A helical leucine, flanked by acidic side chains, stands out in this site on a glycosyltransferase from Gammaproteobacteria. The binder is an antibody Fv, numbered sequentially along its heavy and light chains. All structures and binding effects described here are computed, not measured.

Target: MKVALISQNASPGLMIFRKDFIEYLVLAGHDVFLFAIDYSELTRSLVEDMGAIAVDYSLSKTGITPFKDIKDTWLLSRKLKELKVDVTFSFFIKPSIYGTIAAKIASVPRRIAMLEGLGYIHS

Starting design: VH: EVQLEESGPELVRPGTSVKISCKASGYNSTSLHIGWVKQRPGHGFEWIGDINLKKGTTTNNEKFRGKAILTADTSSSTAYMQLSSLTSEDSAVYFCARFIGSSRLIAYWGQGTSVTVSS VL: DIVLTQAAFSNPVTLGASASISCRSSKSLVNSDGKTSLYWYLQKPGQSPQLLIYQASIRISGAPDRFSGSGSGTDFTLRISRVEAEDVGVYYCAQSLDLPITFGGGTKLEIK

This is the structural model for those sequences.
């Protein structure tokens, strides 16, 4: 399967926190695309070392920016469709909301939001 | 979805060299971490080393220094291992494998390349 | 180097019975992050090895749920509930805590 993990920051700490999940998916034979907004050479290399694929996307970190959020959601939707993603996992509140909308627009069959401390919501 | 295809069996003479290949296919195959493992009857598995296809950086088992040289061609997603100064102790099946670079966990193994050193 | 010790043969088992395969490490395999760098592979006759278990206890999604891994530190066990004919082969433990990566000698599963 092609699995997209949609997050906010590409910080090394957040990637290490997700390492177990990413490794599990890679060892299951999936193509794992890790979407984040601020990749560096270091954080991109860390993703590749885990066996996943770093994918850039755009999302305002805080607040609601209506026109930019709409544009970012459309661009994210196009990328999900281009990669032929089968499943999305979204983390944090804003990426979960807009990631789920973008995945629905791209006709991704399975869309899962993982809200920290609350578990996950299957849609 | 990553697939590994090793070169075919080799029958070689002592003192010569042999170069075996491992071609990776699938999405993002040019960024894989490929390693090599030796299997002989009675000696189990021995890790030889691994190479990052994109960066060309290697991690090597000191036991195989001077014996095995790992190289890669990123554009073709192909890893190579050259064995030199062959002896009967080098007769084995050599597996290429996809390593997870961060943990050096072997995720997938190729079909193996038999090398037979015959006097 | 970290040495992994396995018996060369399991006790022969009947189909449907449980089997256990042990692996002992010369050094604790617990990493600084608290995870255990111990793996289990199965090599069926004439085939390449395949990964079954990682981090001592986590089964890959493609492995049958009758396989389970346990243990920590230096003593590890692979348990196979309800052994099937397709489970025949050699089971290897491996570690990646320290370089060089090392393997146990393998334990052959025998069916009566």
């Amino acid at each position: 399967m092609k699995v997209a993990l949609i997050s906010q920051n590409a910080s090394p700490g957040l990637m290490i926190f997700r390492k177990d999940f990413i490794e599990y998916l890679v060892l299951a034979g999936h193509d794992v695309f890790l979407f984040a907004i601020d990749y560096s050479e270091l954080t991109r290399s860390l993703v590749e070392d885990m066996g996943a694929i770093a994918v850039d996307y755009s999302l305002s970190k805080t607040g609601i920016t209506p026109f930019k959020d709409i544009k970012d959601t459309w661009l994210l939707s196009r990328k999900l469709k281009e990669l032929k993603v089968d499943v999305t996992f979204s983390f944090f509140i804003k990426p979960s909301i807009y990631g789920t909308i973008a995945a629905k627009i791209a006709s991704v069959p399975r869309r899962i939001a993982m809200l920290e401390g609350l578990g996950y919501i299957h849609s | 979805e990553v697939q590994l295809e090793e070169s075919g069996p080799e029958l070689v003479r002592p003192g010569t060299s042999v170069k075996i290949s491992c071609k990776a296919s699938g999405y993002n195959s040019t960024s894989l971490h490929i390693g090599w493992v030796k299997q002989r009857p009675g000696h189990g598995f021995e890790w030889i080393g691994d190479i990052n296809l994109k960066k060309g950086t290697t991690t090597n088992n000191e036991k195989f220094r001077g014996k095995a040289i790992l190289t890669a061609d990123t554009s073709s997603s192909t890893a190579y291992m050259q064995l030199s100064s062959l002896t009967s102790e080098d007769s084995a099946v050599y597996f290429c494998a996809r390593f997870i670079g961060s943990s050096r966990l072997i995720a997938y193994w190729g079909q193996g390349t038999s090398v037979t050193v015959s006097s | 180097d970290i040495v992994l010790t396995q018996a060369a043969f399991s006790n022969p088992v009947t189909l449907g019975a449980s089997a256990s395969i042990s692996c002992r490490s010369s050094k604790s395999l617990v990493n600084s992050d608290g995870k255990t760098s111990l793996y289990w592979y199965l090599q069926k006759p004439g085939q390449s090895p395949q990964l079954l278990i990682y981090q001592a206890s986590i089964r890959i999604s493609g492995a049958p749920d009758r396989f389970s891994g346990s243990g920590s530190g230096t003593d590890f066990t692979l348990r196979i509930s309800r052994v099937e004919a397709e489970d025949v082969g050699v089971y290897y433990c491996a570690q990646s805590l320290d370089l060089p990566i090392t393997f146990g000698g393998g334990t052959k599963l025998e069916i009566k």

That leucine, target Leu27, initially lies against heavy Leu105, light Leu51 and light Tyr54. The heavy CDR3 loop also reaches target Glu23, Asp49 and Met50. Each mutant is compared with the reference, the best design so far, beginning with the starting design.

## Mutant 1: heavy 105

Heavy leucine 105, which rests against target Leu27, changes to serine. The modelled interaction gets weaker, and leucine stays. The mutant cannot be placed reliably on the target, so its contacts are unknown, but a small polar side chain probably covers Leu27 poorly.

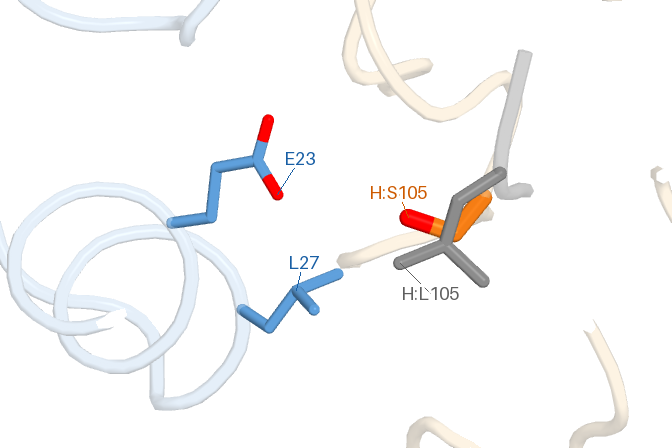
Heavy leucine 105 (gray) to serine (orange), with target Glu23 and Leu27 in blue. Only one of the repeated predictions is pictured each time, with dashes for its possible hydrogen bonds; the discussion ignores those that don't recur across predictions.

## Mutant 2: light 60

Light isoleucine 60, a CDR2 residue that grazes target Leu27, changes to tyrosine. The substitution is computed to be unfavorable and is dropped. The ring packs against Leu27, and heavy Ser102 gains contacts with target Glu23 and Met50. However, light Leu51 loses Leu27 and light Gln55 loses its hydrogen bond to Glu23, suggesting that the larger residue unsettles its neighbors.

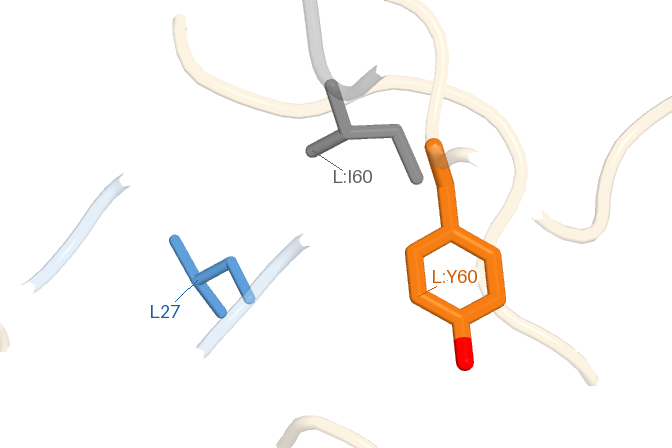
Light isoleucine 60 to tyrosine, beside target Leu27.

## Mutant 3: heavy 105

Heavy leucine 105, in contact with target Leu27, changes to methionine. The modelled interaction is about as strong as before, so the reference stands. Methionine also packs against Leu27, while heavy Ser102 replaces light Gln55 in hydrogen bonding to target Glu23. A similarly sized hydrophobic residue apparently does the same job.

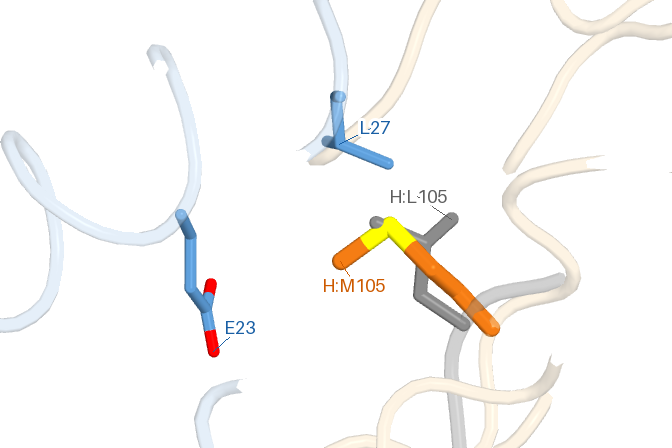
Heavy leucine 105 to methionine, with target Glu23 and Leu27.

## Mutant 4: heavy 101

Heavy glycine 101 in CDR3, which shares a backbone hydrogen bond with target Asp49, changes to methionine. The modelled interface improves, and this mutant becomes the reference. Methionine keeps the bond and adds packing against Asp49. Heavy His33 now meets Asp49 too, and heavy Ser102 meets target Met50. This broader packing probably outweighs the loss of the light Gln55 bond to target Glu23.

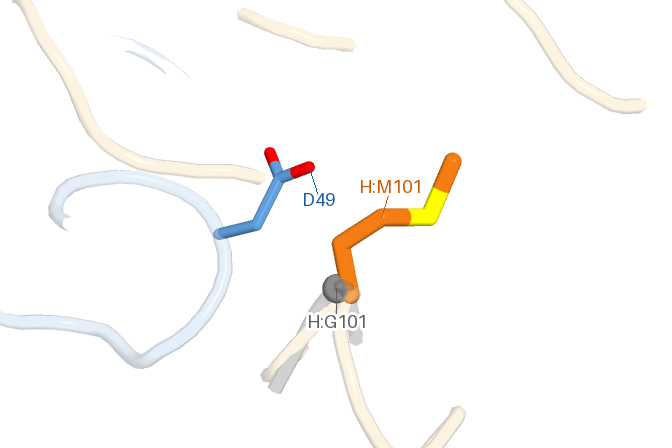
Heavy glycine 101 to methionine, beside target Asp49.

## Mutant 5: heavy 103

Heavy serine 103 in CDR3, now only brushing target Glu23, changes to leucine. The modelled interaction gets stronger, and the substitution is carried forward. Leucine packs against Glu23 and light Ser61 against target Tyr24, while heavy Ser102 loses its packing with target Asp49. Glutamate has a nonpolar stem below its charged tip, which leucine may cover better than serine does.

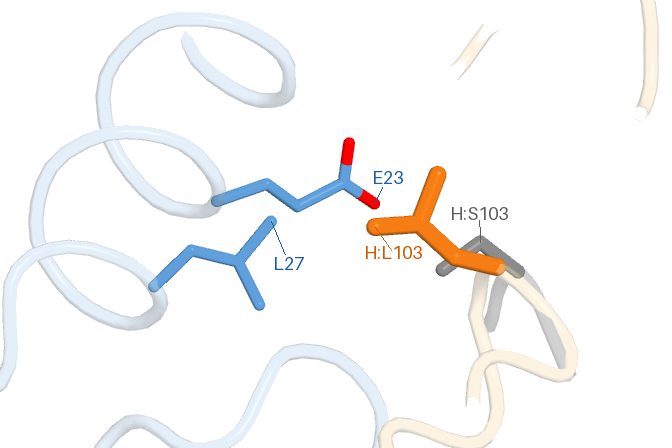
Heavy serine 103 to leucine, with target Glu23 and Leu27.

## Mutant 6: light 30

Light valine 30 in CDR1, which has no consistent target contact, changes to leucine. The computed effect is neutral, and valine stays. Leucine finds no lasting partner either, probably because the position lies outside the interface.

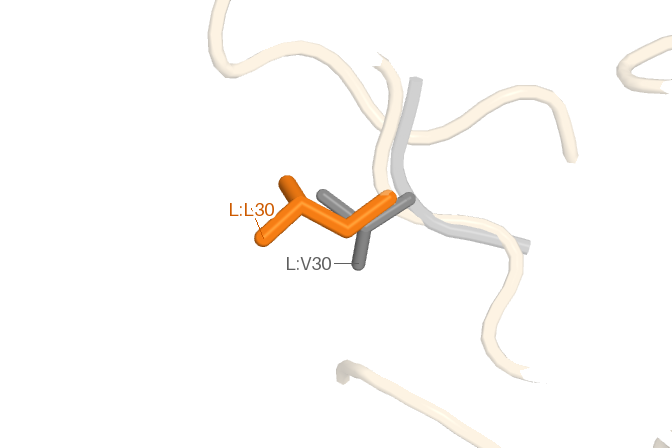
Light valine 30 to leucine, with no target residue near enough to show.

## Mutant 7: heavy 31

Heavy serine 31 in CDR1, lying against target Glu48, changes to glycine. The modelled interface holds about level, and the reference is kept. Glycine hardly reaches Glu48, heavy His33 leaves target Asp49, and the heavy Glu1 backbone gains a hydrogen bond to target Asp31. The serine contact seems either minor or readily offset.

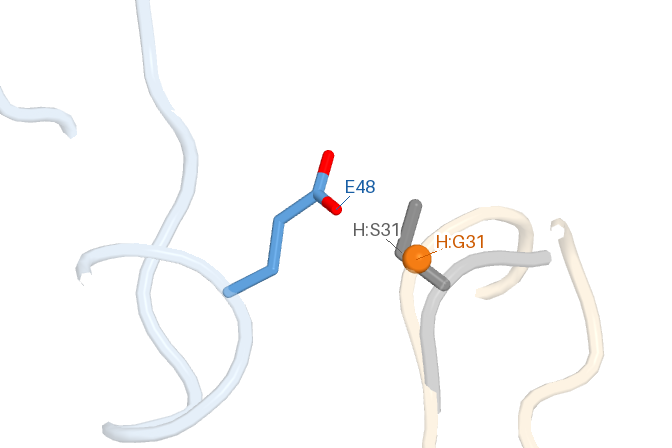
Heavy serine 31 to glycine, beside target Glu48.

## Mutant 8: heavy 103

Heavy leucine 103, packed against target Glu23, changes to proline. The modelled interface deteriorates sharply, so leucine remains. Proline only skims target Lys19 and Glu23. Neighboring heavy Ser102 regains packing with target Asp49 but loses its Met50 contact and its side-chain hydrogen bonds to Glu23 and the Asp49 backbone. Proline's rigid ring probably distorts the loop.

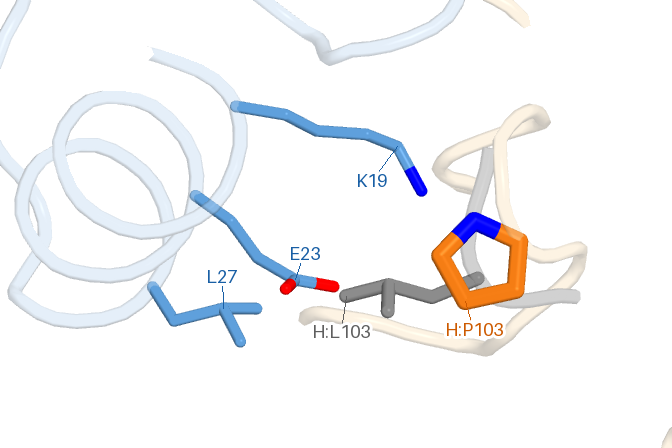
Heavy leucine 103 to proline, with target Lys19, Glu23 and Leu27.

## Mutant 9: heavy 102

Heavy serine 102 changes to proline. The serine hydrogen bonds to target Glu23 and the Asp49 backbone, and touches Met50. This substitution is computed to be highly unfavorable and is discarded. Proline makes no stable target contact, and heavy Leu103 comes away from Glu23. Having neither a hydroxyl nor a backbone NH, proline cannot donate hydrogen bonds, which likely explains much of the loss.

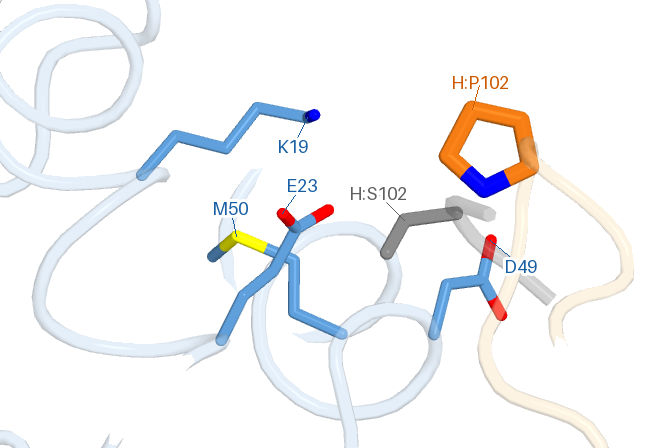
Heavy serine 102 to proline, with target Lys19, Glu23, Asp49 and Met50.

## Mutant 10: heavy 100 and 102

This mutant combines heavy isoleucine 100 to serine with heavy serine 102 to arginine. Both original residues touch target Met50, and the serine also bonds to Glu23 and Asp49. The modelled interaction gets much weaker, and neither substitution is kept. No dependable binding arrangement emerges. Lost hydrophobic contact and crowding by arginine are both plausible causes, but their effects cannot be separated.

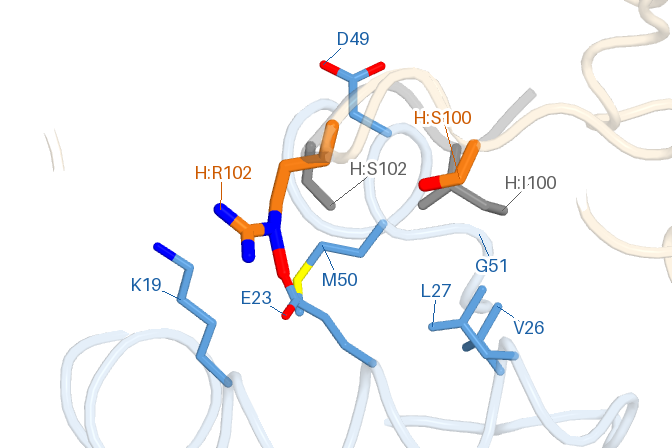
Heavy isoleucine 100 to serine and serine 102 to arginine, near target Glu23, Asp49 and Met50.

## Mutant 11: heavy 105

Heavy leucine 105, still against target Leu27, changes to proline. The modelled interface deteriorates greatly, and the reference stands. Proline scarcely meets Leu27. Contacts also shift elsewhere: heavy Ile100 gains target Val26, for example, while heavy Ser31, His33 and Lys55 lose target Glu48, Asp49 and Ser45, respectively. Poor cover of Leu27 is probably compounded by a constrained backbone.

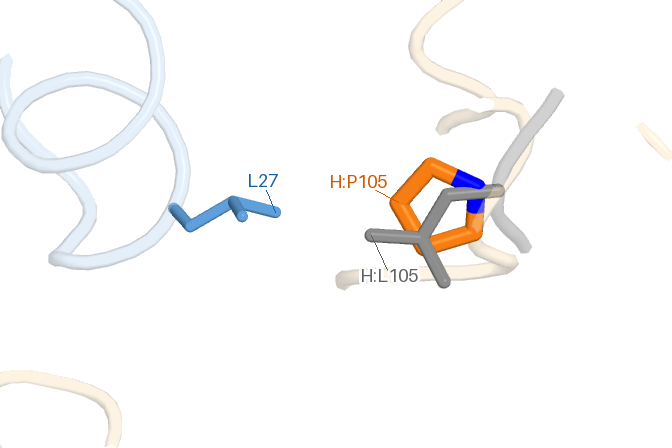
Heavy leucine 105 to proline, beside target Leu27.

## Mutant 12: heavy 27

Heavy tyrosine 27 in CDR1, which sits on target Phe33, Ile53 and Leu83, changes to isoleucine. Predicted binding is essentially unchanged, and tyrosine stays. Isoleucine keeps Phe33 and Ile53 and trades Leu83 for target Asp31, which also bonds to the heavy Glu1 backbone. This hydrophobic patch does not appear to require an aromatic partner.

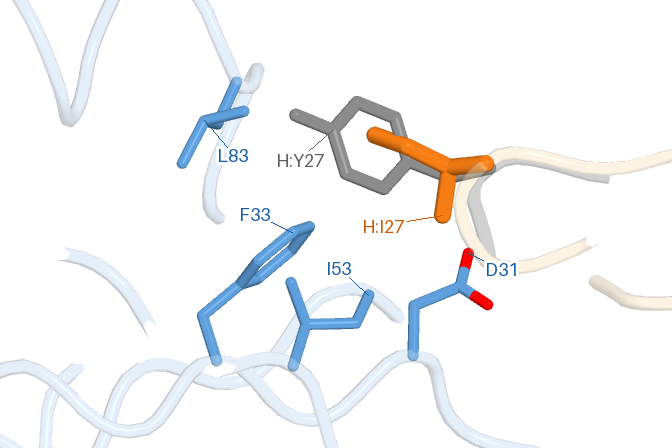
Heavy tyrosine 27 to isoleucine, with target Asp31, Phe33, Ile53 and Leu83.

## Mutant 13: heavy 31

Heavy serine 31, touching target Glu48, changes to threonine. The substitution is computed to be neutral and is not adopted. Threonine makes the same contact, so its extra methyl group seems to add little.

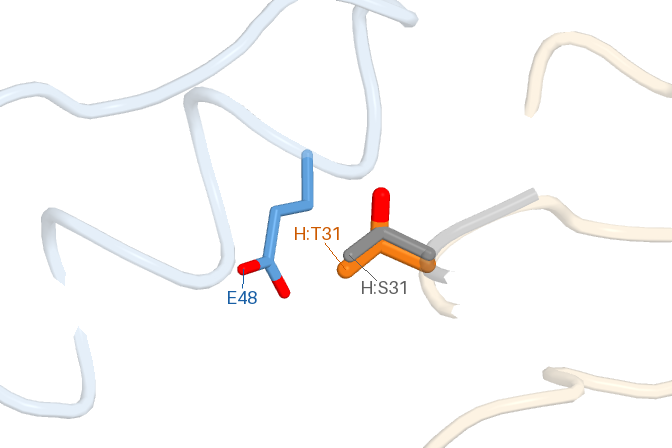
Heavy serine 31 to threonine, beside target Glu48.

## Mutant 14: heavy 32 and 52

Heavy leucine 32 to tryptophan in CDR1 is paired with heavy asparagine 52 to lysine in CDR2. Neither original residue contacts the target consistently. The modelled interaction gets stronger, and both substitutions enter the reference. Heavy Lys52 forms a salt bridge with target Glu48, whereas heavy Trp32 has no regular target partner. Heavy Tyr27 loses target Leu83, heavy Lys55 loses target Ser45, and heavy Ser102 loses its side-chain bond to target Asp49. The new charge pair is a plausible source of the gain, but tryptophan could help by shaping the loops, and neither is tested alone.

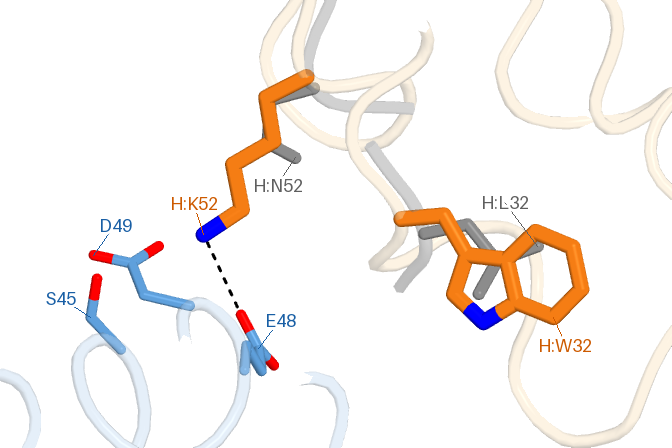
Heavy leucine 32 to tryptophan and asparagine 52 to lysine, with target Ser45, Glu48 and Asp49.

## Mutant 15: heavy 27

Heavy tyrosine 27, now resting on target Phe33 and Ile53, changes to tryptophan. The modelled interface neither improves nor deteriorates appreciably, so tyrosine remains. The larger ring keeps these partners and adds target Asp31 and Leu83. The contacts do not explain why this brings no benefit.

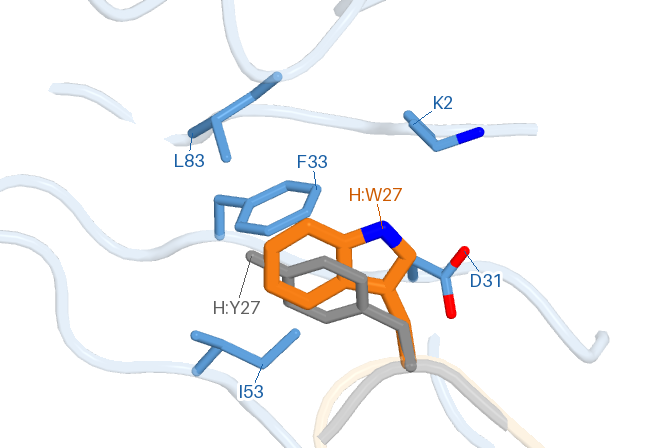
Heavy tyrosine 27 to tryptophan, with target Asp31, Phe33, Ile53 and Leu83.

## Mutant 16: heavy 27

Heavy tyrosine 27, against target Phe33 and Ile53, changes to phenylalanine. Modelled strength stays about the same, and the reference is retained. Phenylalanine covers the same residues and reaches target Asp31, suggesting that the tyrosine hydroxyl is dispensable.

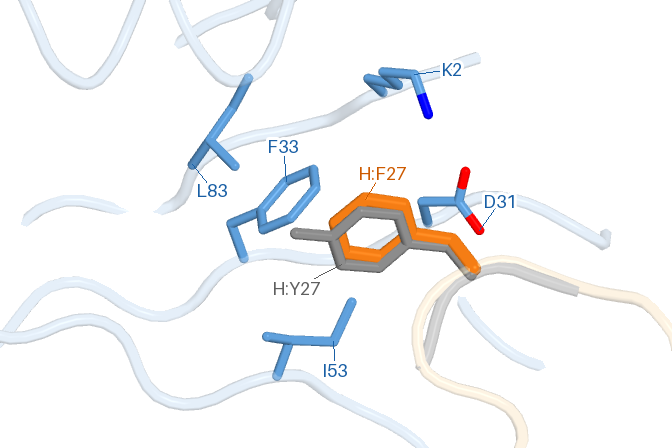
Heavy tyrosine 27 to phenylalanine, near target Asp31, Phe33 and Ile53.

## What the predictions favor

Mutant 14 is the best design overall, with a confidently modelled interface and a much stronger predicted interaction than the starting design. Its substitutions are all in the heavy chain: leucine 32 to tryptophan, asparagine 52 to lysine, glycine 101 to methionine and serine 103 to leucine.

Final design: VH: EVQLEESGPELVRPGTSVKISCKASGYNSTSWHIGWVKQRPGHGFEWIGDIKLKKGTTTNNEKFRGKAILTADTSSSTAYMQLSSLTSEDSAVYFCARFIMSLRLIAYWGQGTSVTVSS VL: DIVLTQAAFSNPVTLGASASISCRSSKSLVNSDGKTSLYWYLQKPGQSPQLLIYQASIRISGAPDRFSGSGSGTDFTLRISRVEAEDVGVYYCAQSLDLPITFGGGTKLEIK

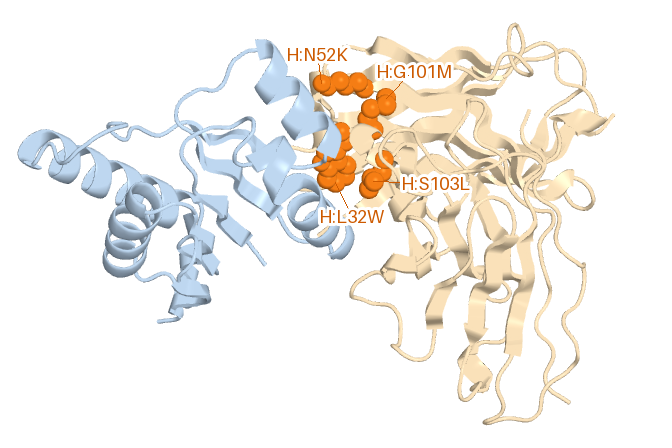
The final complex, with the target pale blue, the binder pale orange and the substituted side chains as orange spheres.

The predictions favor an interface carried by heavy CDR3. Heavy 105 calls for leucine or methionine against target Leu27. Sizeable nonpolar side chains also suit heavy 101 and 103, although their target partners, Asp49 and Glu23, are acidic. Between them, heavy Ser102 supplies hydrogen bonds, and heavy Ile100 covers target Met50 nearby.

Outside this loop, heavy Lys52 and Lys54 offer positive charge to target Glu48, though Lys52 is supported only in combination with heavy Trp32. Heavy 27 accepts varied hydrophobic side chains against target Phe33 and Ile53, and heavy 31 accepts varied small ones. The predictions argue against serine at heavy 105, tyrosine at light 60 and, most strongly, heavy Ser100 combined with Arg102, or proline at heavy 102, 103 or 105.